The target is a reactive intermediate/imine deaminase from Actinomycetes.

Target sequence: MSDVVRTQFADGRTRPYSASAAAGGTIFLCGQVPTRADGTTPADIAGQVRQAFDNLEAVLAEAGSTLSHLLKLTVYLADLDEFDAYNAAYLARLEGHPLPPRTTVQVAGFRGDKRIEIDAVAASTT

Starting minibinder: SREARIAELERLISDQEANLPTTSKRYPRRIRRLEAEVEEAARVSPALLRRAERRLRRTQEEFPEYLEKKREILERLHRELAAAR

Predicted starting complex, target first:
């Protein structure tokens, strides 16, 4: 029987959720948004994709995983008219990694400048 | 280096200024949609009306909060840029 192992955010801020939770070699991550540590957000969807994946990679590393060990991605977009630009940036960012199963849907909106959020499930590397 | 720091700050400022018109269009559009939802809920029940009104109020509060946060970020970045130059 596997215990649940949780990680918190590296910036030390308290949040009403964990950065990740894992059991039985499967890791569930909180949604990753394209906000930089200083509160800024990239201007275009390609930059936001890159930043959201950079944030995802950091949380994965803390949880003992990598972008090559993604089991599932669920991607939320503010506007499906940006799908092609998002998809091109996604493929570029994951170059050299196996492509995981992916669902992409449009949502009613995000707070502020965000146009993407990434929800991920990953396998532990151990 | 000083030049690398200046270039980074100029890029961050440019990003924030580019985001502003896009996001500023989304909030009024969402508010108009929520106002229509309040009108419809008023014809259905008090419980649906209260829920619709809460969603509208939350969004109406978020927009000025977004604008204030954007102003604060830009002021900080401009101060840092001036100090770096």
């Amino acid at each position: 029987m596997s215990d649940v192992v949780r990680t918190q955010f590296a910036d030390g801020r308290t949040r009403p959720y964990s950065a990740s939770a894992a059991a039985g070699g499967t890791i569930f991550l909180c949604g990753q948004v394209p906000t930089r540590a200083d509160g800024t957000t990239p201007a275009d969807i390609a930059g936001q994709v890159r930043q959201a994946f950079d944030n995802l990679e950091a949380v994965l590393a803390e949880a003992g995983s990598t972008l090559s060990h993604l089991l599932k991605l669920t991607v939320y977009l503010a506007d499906l008219d940006e799908f092609d630009a998002y998809n091109a940036a996604y493929l570029a960012r994951l170059e050299g990694h196996p492509l995981p199963p992916r669902t992409t849907v449009q949502v009613a909106g995000f707070r502020g400048d965000k146009r993407i959020e990434i929800d991920a499930v990953a396998a532990s590397t151990t | 280096s000083r030049e690398a720091r200046i270039a980074e700050l100029e890029r961050l400022i440019s990003d924030q200024e580019a985001n502003l018109p896009t996001t500023s269009k989304r909030y009024p559009r969402r508010i108009r949609r929520l106002e229509a939802e309040v009108e419809e809920a008023a014809r259905v029940s008090p419980a649906l009306l209260r829920r619709a009104e809460r969603r509208l109020r939350r969004t109406q509060e978020e927009f000025p909060e977004y604008l204030e946060k954007k102003r604060e970020i830009l002021e900080r970045l401009h101060r840092e840029l001036a100090a770096a130059r």

All structures here are predictions, and every effect on binding is judged from those models rather than measured.

## Reversing a charge at position 11

What does R11E do in the binder's first helix? It is predicted to impair binding. The original arginine sits near the target's R36, positive beside positive, so glutamate looks like a natural fit. Yet the mutant has no reliable placement on the target, and the contacts don't explain why. The starting sequence remains the working design.

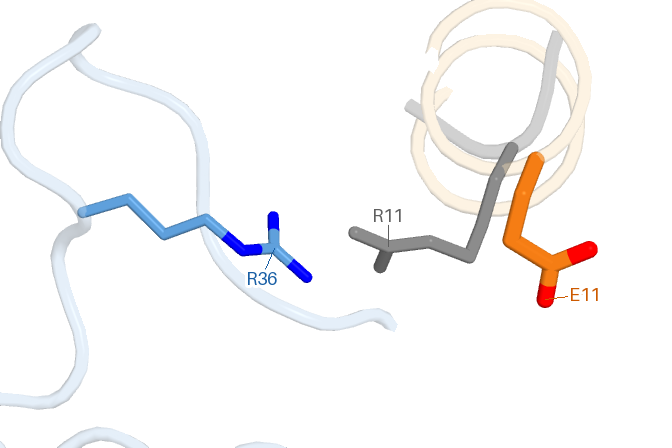
R11E beside the target's R36, with the old side chain in gray, the new one in orange and target residues in blue. The close-ups each come from a single predicted structure, whose polar contacts are dashed; the text follows the consensus of the predictions, so the two can differ.

## Phenylalanine at 12, lysine at 30

How does L12F+R30K, both in the first helix, compare? The modelled interaction gets stronger, and this becomes the working design. Leucine rested against the target's R36, while the larger phenylalanine reaches D38 as well. The binder's R30 only grazed the target's G109, and K30 makes no lasting contact.

Elsewhere, the binder's D15 gains a hydrogen bond to the backbone of target A43, and its I73 and R76 settle against target G39 and D38, respectively. The ring's broader surface is a plausible cause, but neither mutation is tested alone.

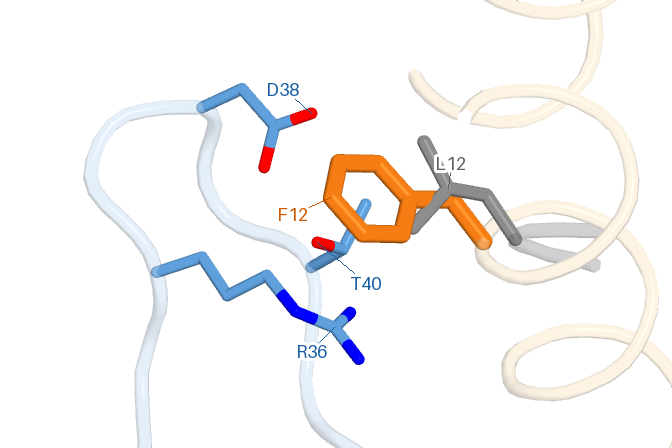
L12F with the target's R36, D38 and T40.

## Two smaller side chains on the second helix

What happens with E62D+Y66I? The design ranks far lower and is dropped. In the working design, E62 lies against the target's R111, while Y66 covers target G112 and D113 and hydrogen-bonds to the latter. Aspartate has a shorter reach, and isoleucine has neither ring nor hydroxyl. Either change could be why the model no longer settles on a binding arrangement.

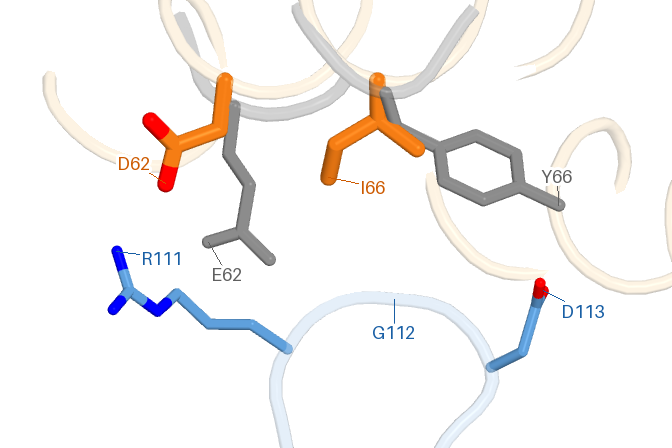
E62D+Y66I overlaid on the working design's pose, with the target's R111, G112 and D113.

## Serine at 27

Can serine stand in for tyrosine in Y27S? Binding is predicted to suffer badly, so tyrosine stays. From the first helix, Y27 hydrogen-bonds to the backbone of the target's G112. Serine also carries a hydroxyl, but probably holds it too close to the helix to span that gap, and the complex becomes uncertain.

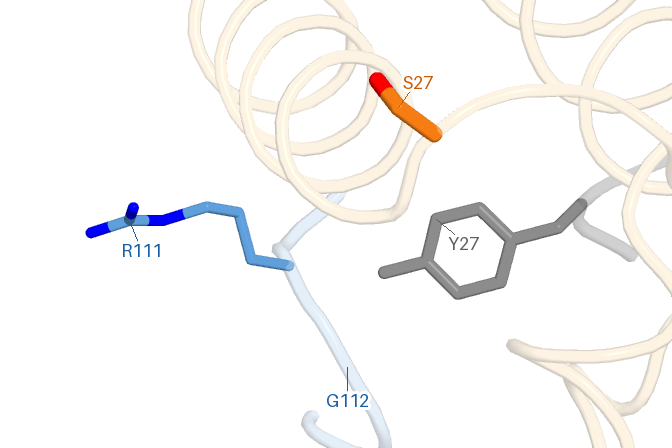
Y27S overlaid on the working design's pose, near the target's R111 and G112.

## The hydroxyl at 66

What if only a hydroxyl is removed, with Y66F? The modelled interaction gets much weaker, and the mutation is discarded. Phenylalanine keeps the ring that lay over the target's G112 and D113, but it cannot donate tyrosine's hydrogen bond to D113. No dependable pose emerges, which suggests that the ring alone is not enough.

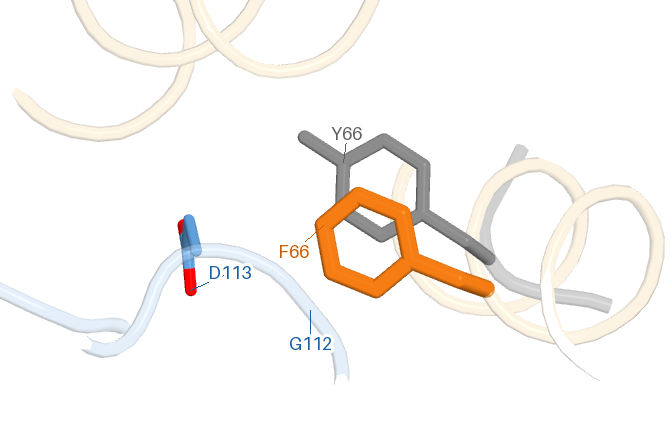
Y66F next to the target's G112 and D113.

## Glycine at 19, threonine at 26

How does the first helix take N19G+R26T? This design ranks far lower, with no convincing placement, and is set aside. The binder's N19 hydrogen-bonded to the target's T41 backbone and to D113, and its R26 bonded to the backbone of target G112. Glycine removes the side chain and tends to loosen helices, while threonine lacks arginine's reach. Their shares of the loss can't be separated.

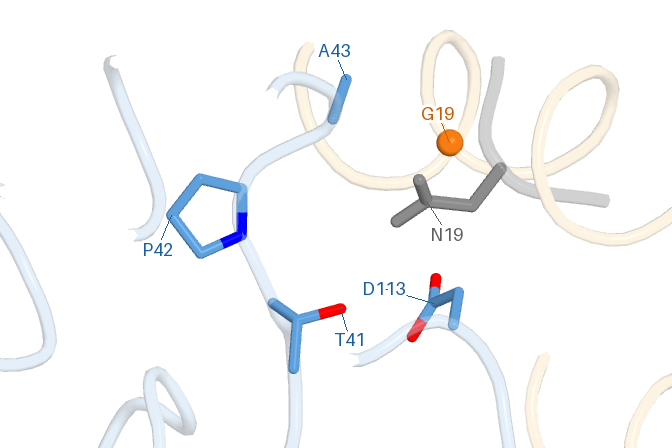
N19G among the target's T41, P42, A43 and D113.

## Arginine at 28

Does P28R, also in the first helix, make a difference? It is predicted to improve binding and joins the working design. Neither proline nor arginine makes a persistent contact with the target, and the binder's I73 even loses its packing against target G39, so the contacts don't explain the gain. Proline constrains the backbone and cannot donate a backbone hydrogen bond, so replacing it may help the binder's own shape.

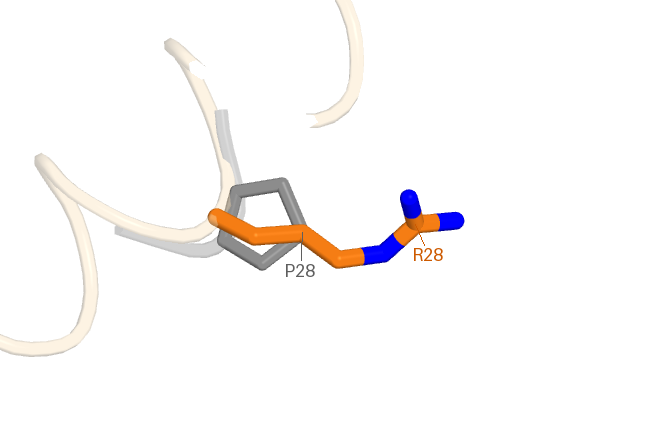
P28R, with no target residue close enough to be drawn.

## Glutamates at 11 and 16

What comes of R11E+Q16E? The pair ranks higher and is carried forward. By now R11 has no regular partner on the target, and E11 only brushes the target's R36. Like glutamine before it, E16 lies against target T40 and hydrogen-bonds to the T41 backbone, though it brings a negative charge near target D113.

The binder's F12 now also touches target T40, and its N19 meets A43 while losing the hydrogen bond to D113. These shifts offer no clear cause. R11E alone ranked lower in the starting sequence, so its effect may depend on its surroundings, or Q16E may supply the gain.

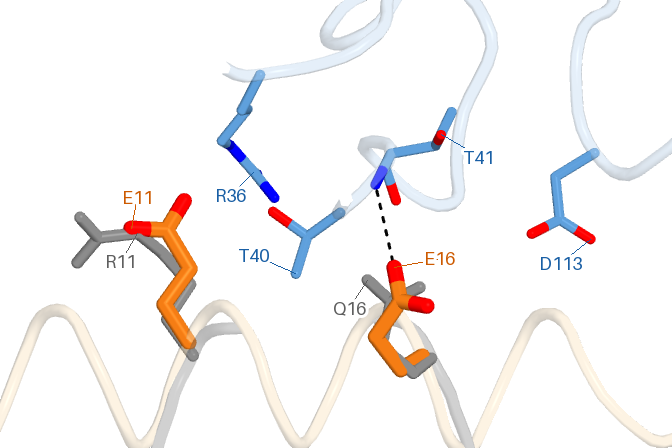
R11E+Q16E with the target's R36, T40, T41 and D113.

## One mutation in each helix

Where does R26P+L77E land? Far below the working design, which stays as it is. The binder's R26 was by this point only skimming the target's G112, while L77, in the second helix, rested against target T40. Proline could distort the first helix, and glutamate puts a charge where a hydrophobic contact was. The resulting pose is too uncertain to tell which matters more.

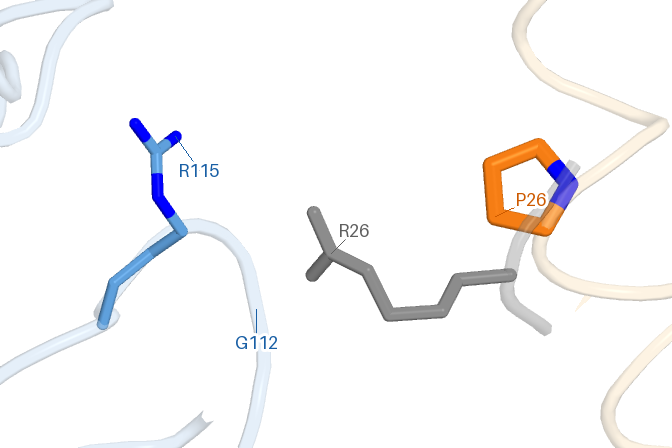
R26P overlaid on the working design's pose, near the target's G112 and R115.

## Alanines at 12 and 16

What does trimming two side chains with F12A+E16A do? Predicted binding is about the same, and the mutations are not adopted. A12 keeps contact with the target's T40 but gives up R36 and D38. A16 hardly reaches T40 and loses the bond to the T41 backbone, but the charge near target D113 goes too.

Other binder residues adjust: E11 forms a salt bridge with R36, N19 regains its bond to D113, L77 shifts from T40 to D38, and R76 loses its packing and salt bridge with D38. Gains seem to offset losses, and neither F12 nor E16 appears indispensable.

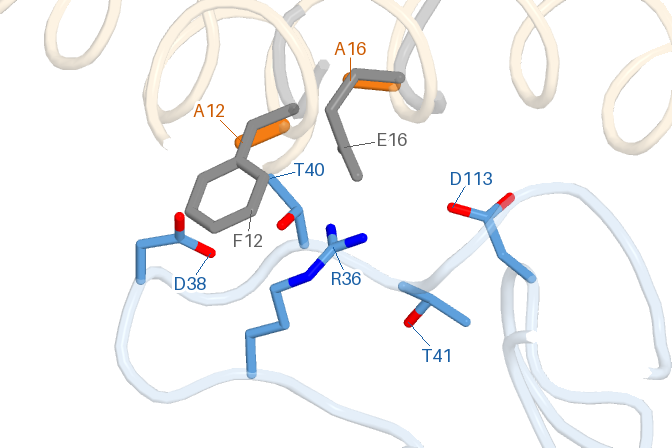
F12A+E16A with the target's R36, D38, T40, T41 and D113.

## Isoleucine at 15

How does D15I fare? It is predicted to impair binding severely and is left behind. The binder's D15 forms a salt bridge with the target's R36, nestles against P42 and A43, and hydrogen-bonds to the A43 backbone. Isoleucine offers hydrophobic surface but neither polar interaction, which probably explains why the binder no longer finds a well-defined position.

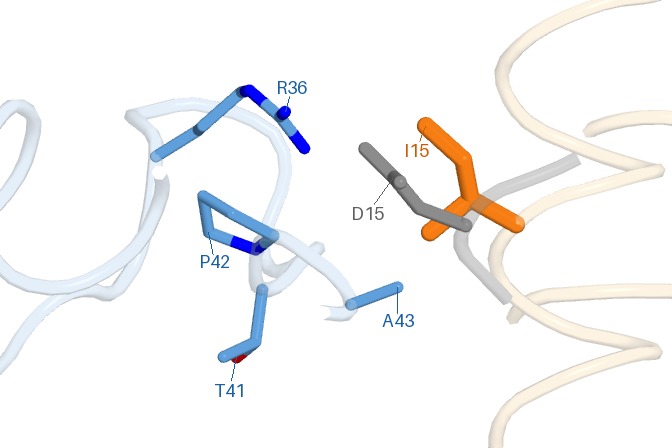
D15I among the target's R36, T41, P42 and A43.

## Larger rings at 16 and 27

What is the effect of E16F+Y27W? The modelled interaction weakens sharply, and the working design is unchanged. Phenylalanine cannot make E16's hydrogen bond to the target's T41 backbone, and tryptophan lacks the hydroxyl that Y27 offered to the backbone of target G112. Both are also bulkier and might crowd these loops. With no trustworthy pose, neither can be singled out.

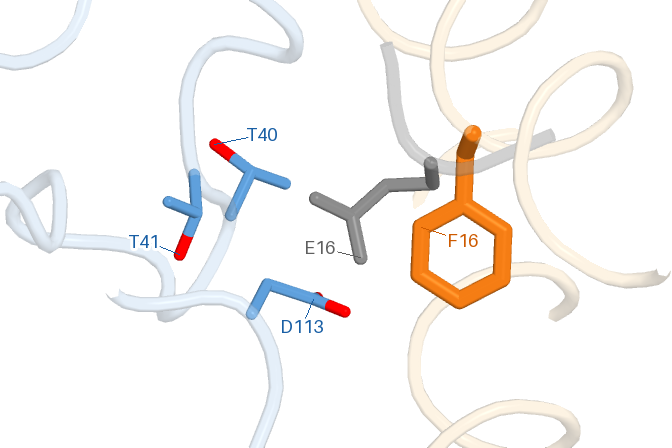
E16F overlaid on the working design's pose, with the target's T40, T41 and D113.

## Position 66 in a new setting

Does Y66F behave differently now that P28R, R11E and Q16E are in place? It again ranks far lower and is not kept. This time the model does place the binder, with F66 still covering the target's G112 and D113 but no longer hydrogen-bonding to D113.

The binder's T23 also trades its bond to D113 for simple packing. N19 regains a bond to that aspartate and Y27 leans against G112, apparently without making up the difference. Both tests of Y66F point to the hydroxyl.

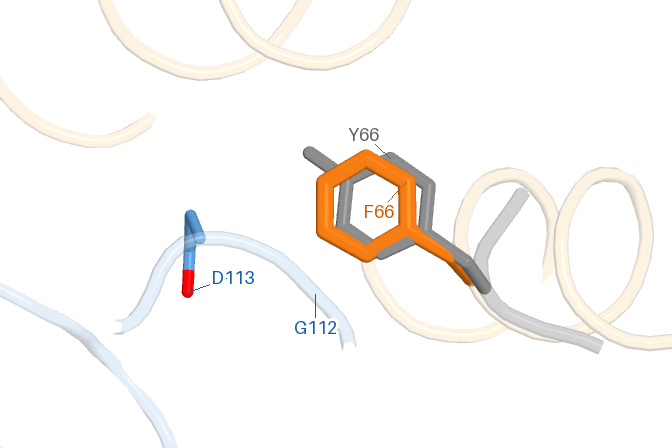
Y66F in the updated working design, beside the target's G112 and D113.

## Histidine at 16

What does E16H do by itself? The modelled interaction gets weaker, so glutamate stays. Histidine still touches the target's T40 and removes the negative charge near D113, but it makes no bond to the T41 backbone. Around it, the binder's N19 loses contact with target A43, R76 its salt bridge to D38, and L77 its contact with T40. The ring may sit awkwardly enough to disturb its neighbours.

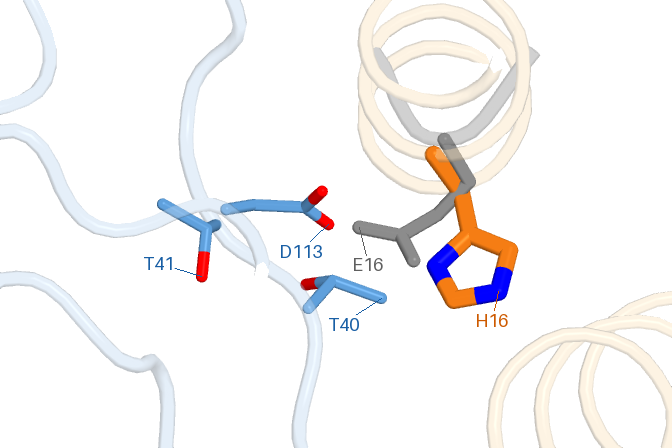
E16H with the target's T40, T41 and D113.

## Leucine at 16

And what about E16L? It ranks about level with the working design, which keeps E16. Leucine lies against the target's T40 and, like histidine, lacks the bond to T41, so losing that bond cannot by itself explain histidine's result.

The binder's R76 loses its packing and salt bridge with target D38, and L77 leaves T40. In apparent compensation, its E11 pairs with R36, Y27 rests against G112, and K70 hydrogen-bonds to the G39 backbone.

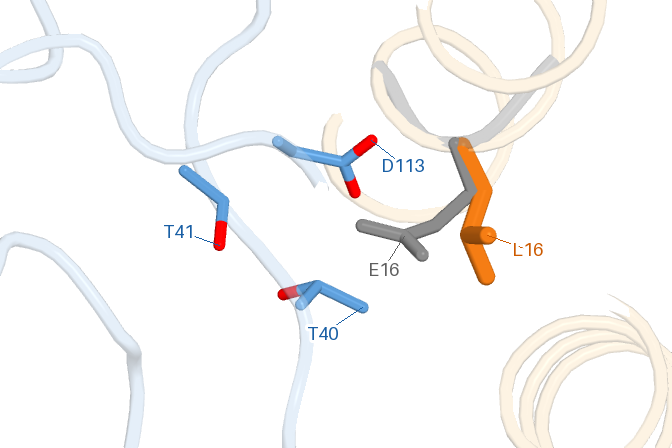
E16L with the target's T40, T41 and D113.

## Lysine at 16, leucine at 73

How does E16K+I73L turn out? Predicted binding drops steeply, and the pair is rejected. Lysine replaces a negative charge near the target's D113 with a positive one, which looks attractive on paper. Leucine reshapes a second-helix side chain that only lightly touched target G39 and T40. The model cannot place this variant with any certainty, and the earlier contacts don't reveal which mutation is responsible.

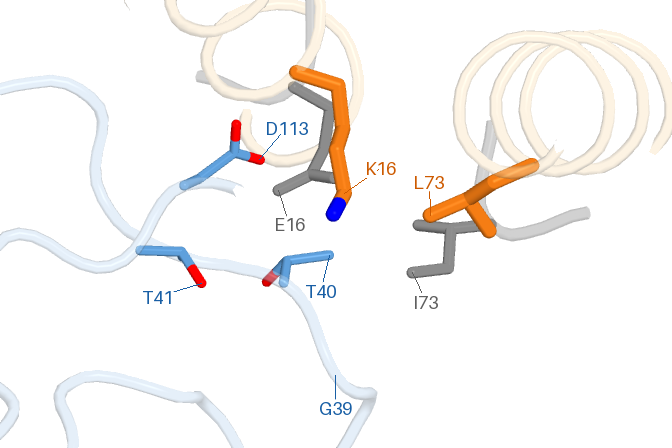
E16K+I73L with the target's G39, T40, T41 and D113.

## What this target wants

The best design overall carries R11E+L12F+Q16E+P28R+R30K. It ranks far higher than the start, and its interface is predicted with confidence.

Final sequence: SREARIAELEEFISDEEANLPTTSKRYRRKIRRLEAEVEEAARVSPALLRRAERRLRRTQEEFPEYLEKKREILERLHRELAAAR

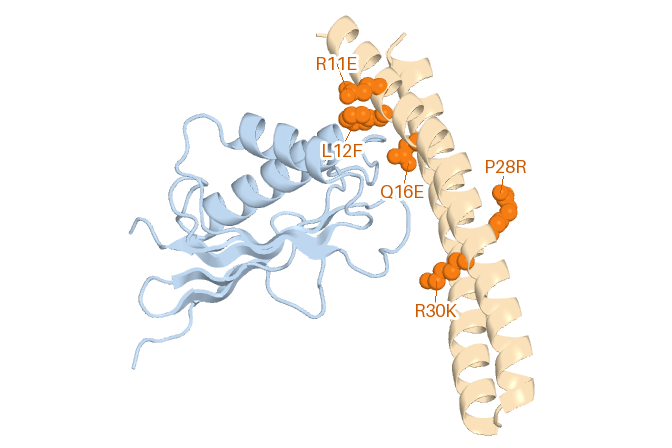
The whole final complex, with the target in pale blue, the binder in pale orange and side chains that differ from the start as orange spheres.

The predictions favor a binder whose two helices present well-placed polar groups to two target loops, R36 to A43 and R111 to D113. Single mutations give the clearest evidence: keep aspartate at binder position 15 for the target's R36 and A43 backbone, tyrosine at 27 for the G112 backbone, and tyrosine at 66 for D113.

Supporting these, the binder's N19 bonds to the target's T41 backbone, T23 and K70 engage D113, E62 lies against R111, R76 pairs with D38, and L77 covers T40. None is tested alone, so keeping them is a cautious default.

There is more freedom at binder positions 12 and 16. Phenylalanine at 12 and glutamate at 16 each arrive in a higher-ranking pair, yet alanines at both, or leucine at 16, do about as well. Away from the contacts, the models prefer arginine to proline at 28.

The predictions argue against removing the hydroxyl at 66, shortening 27, making 15 hydrophobic or putting histidine at 16. They also discourage choosing a residue by charge alone, since a seemingly complementary swap such as R11E can rank lower on its own.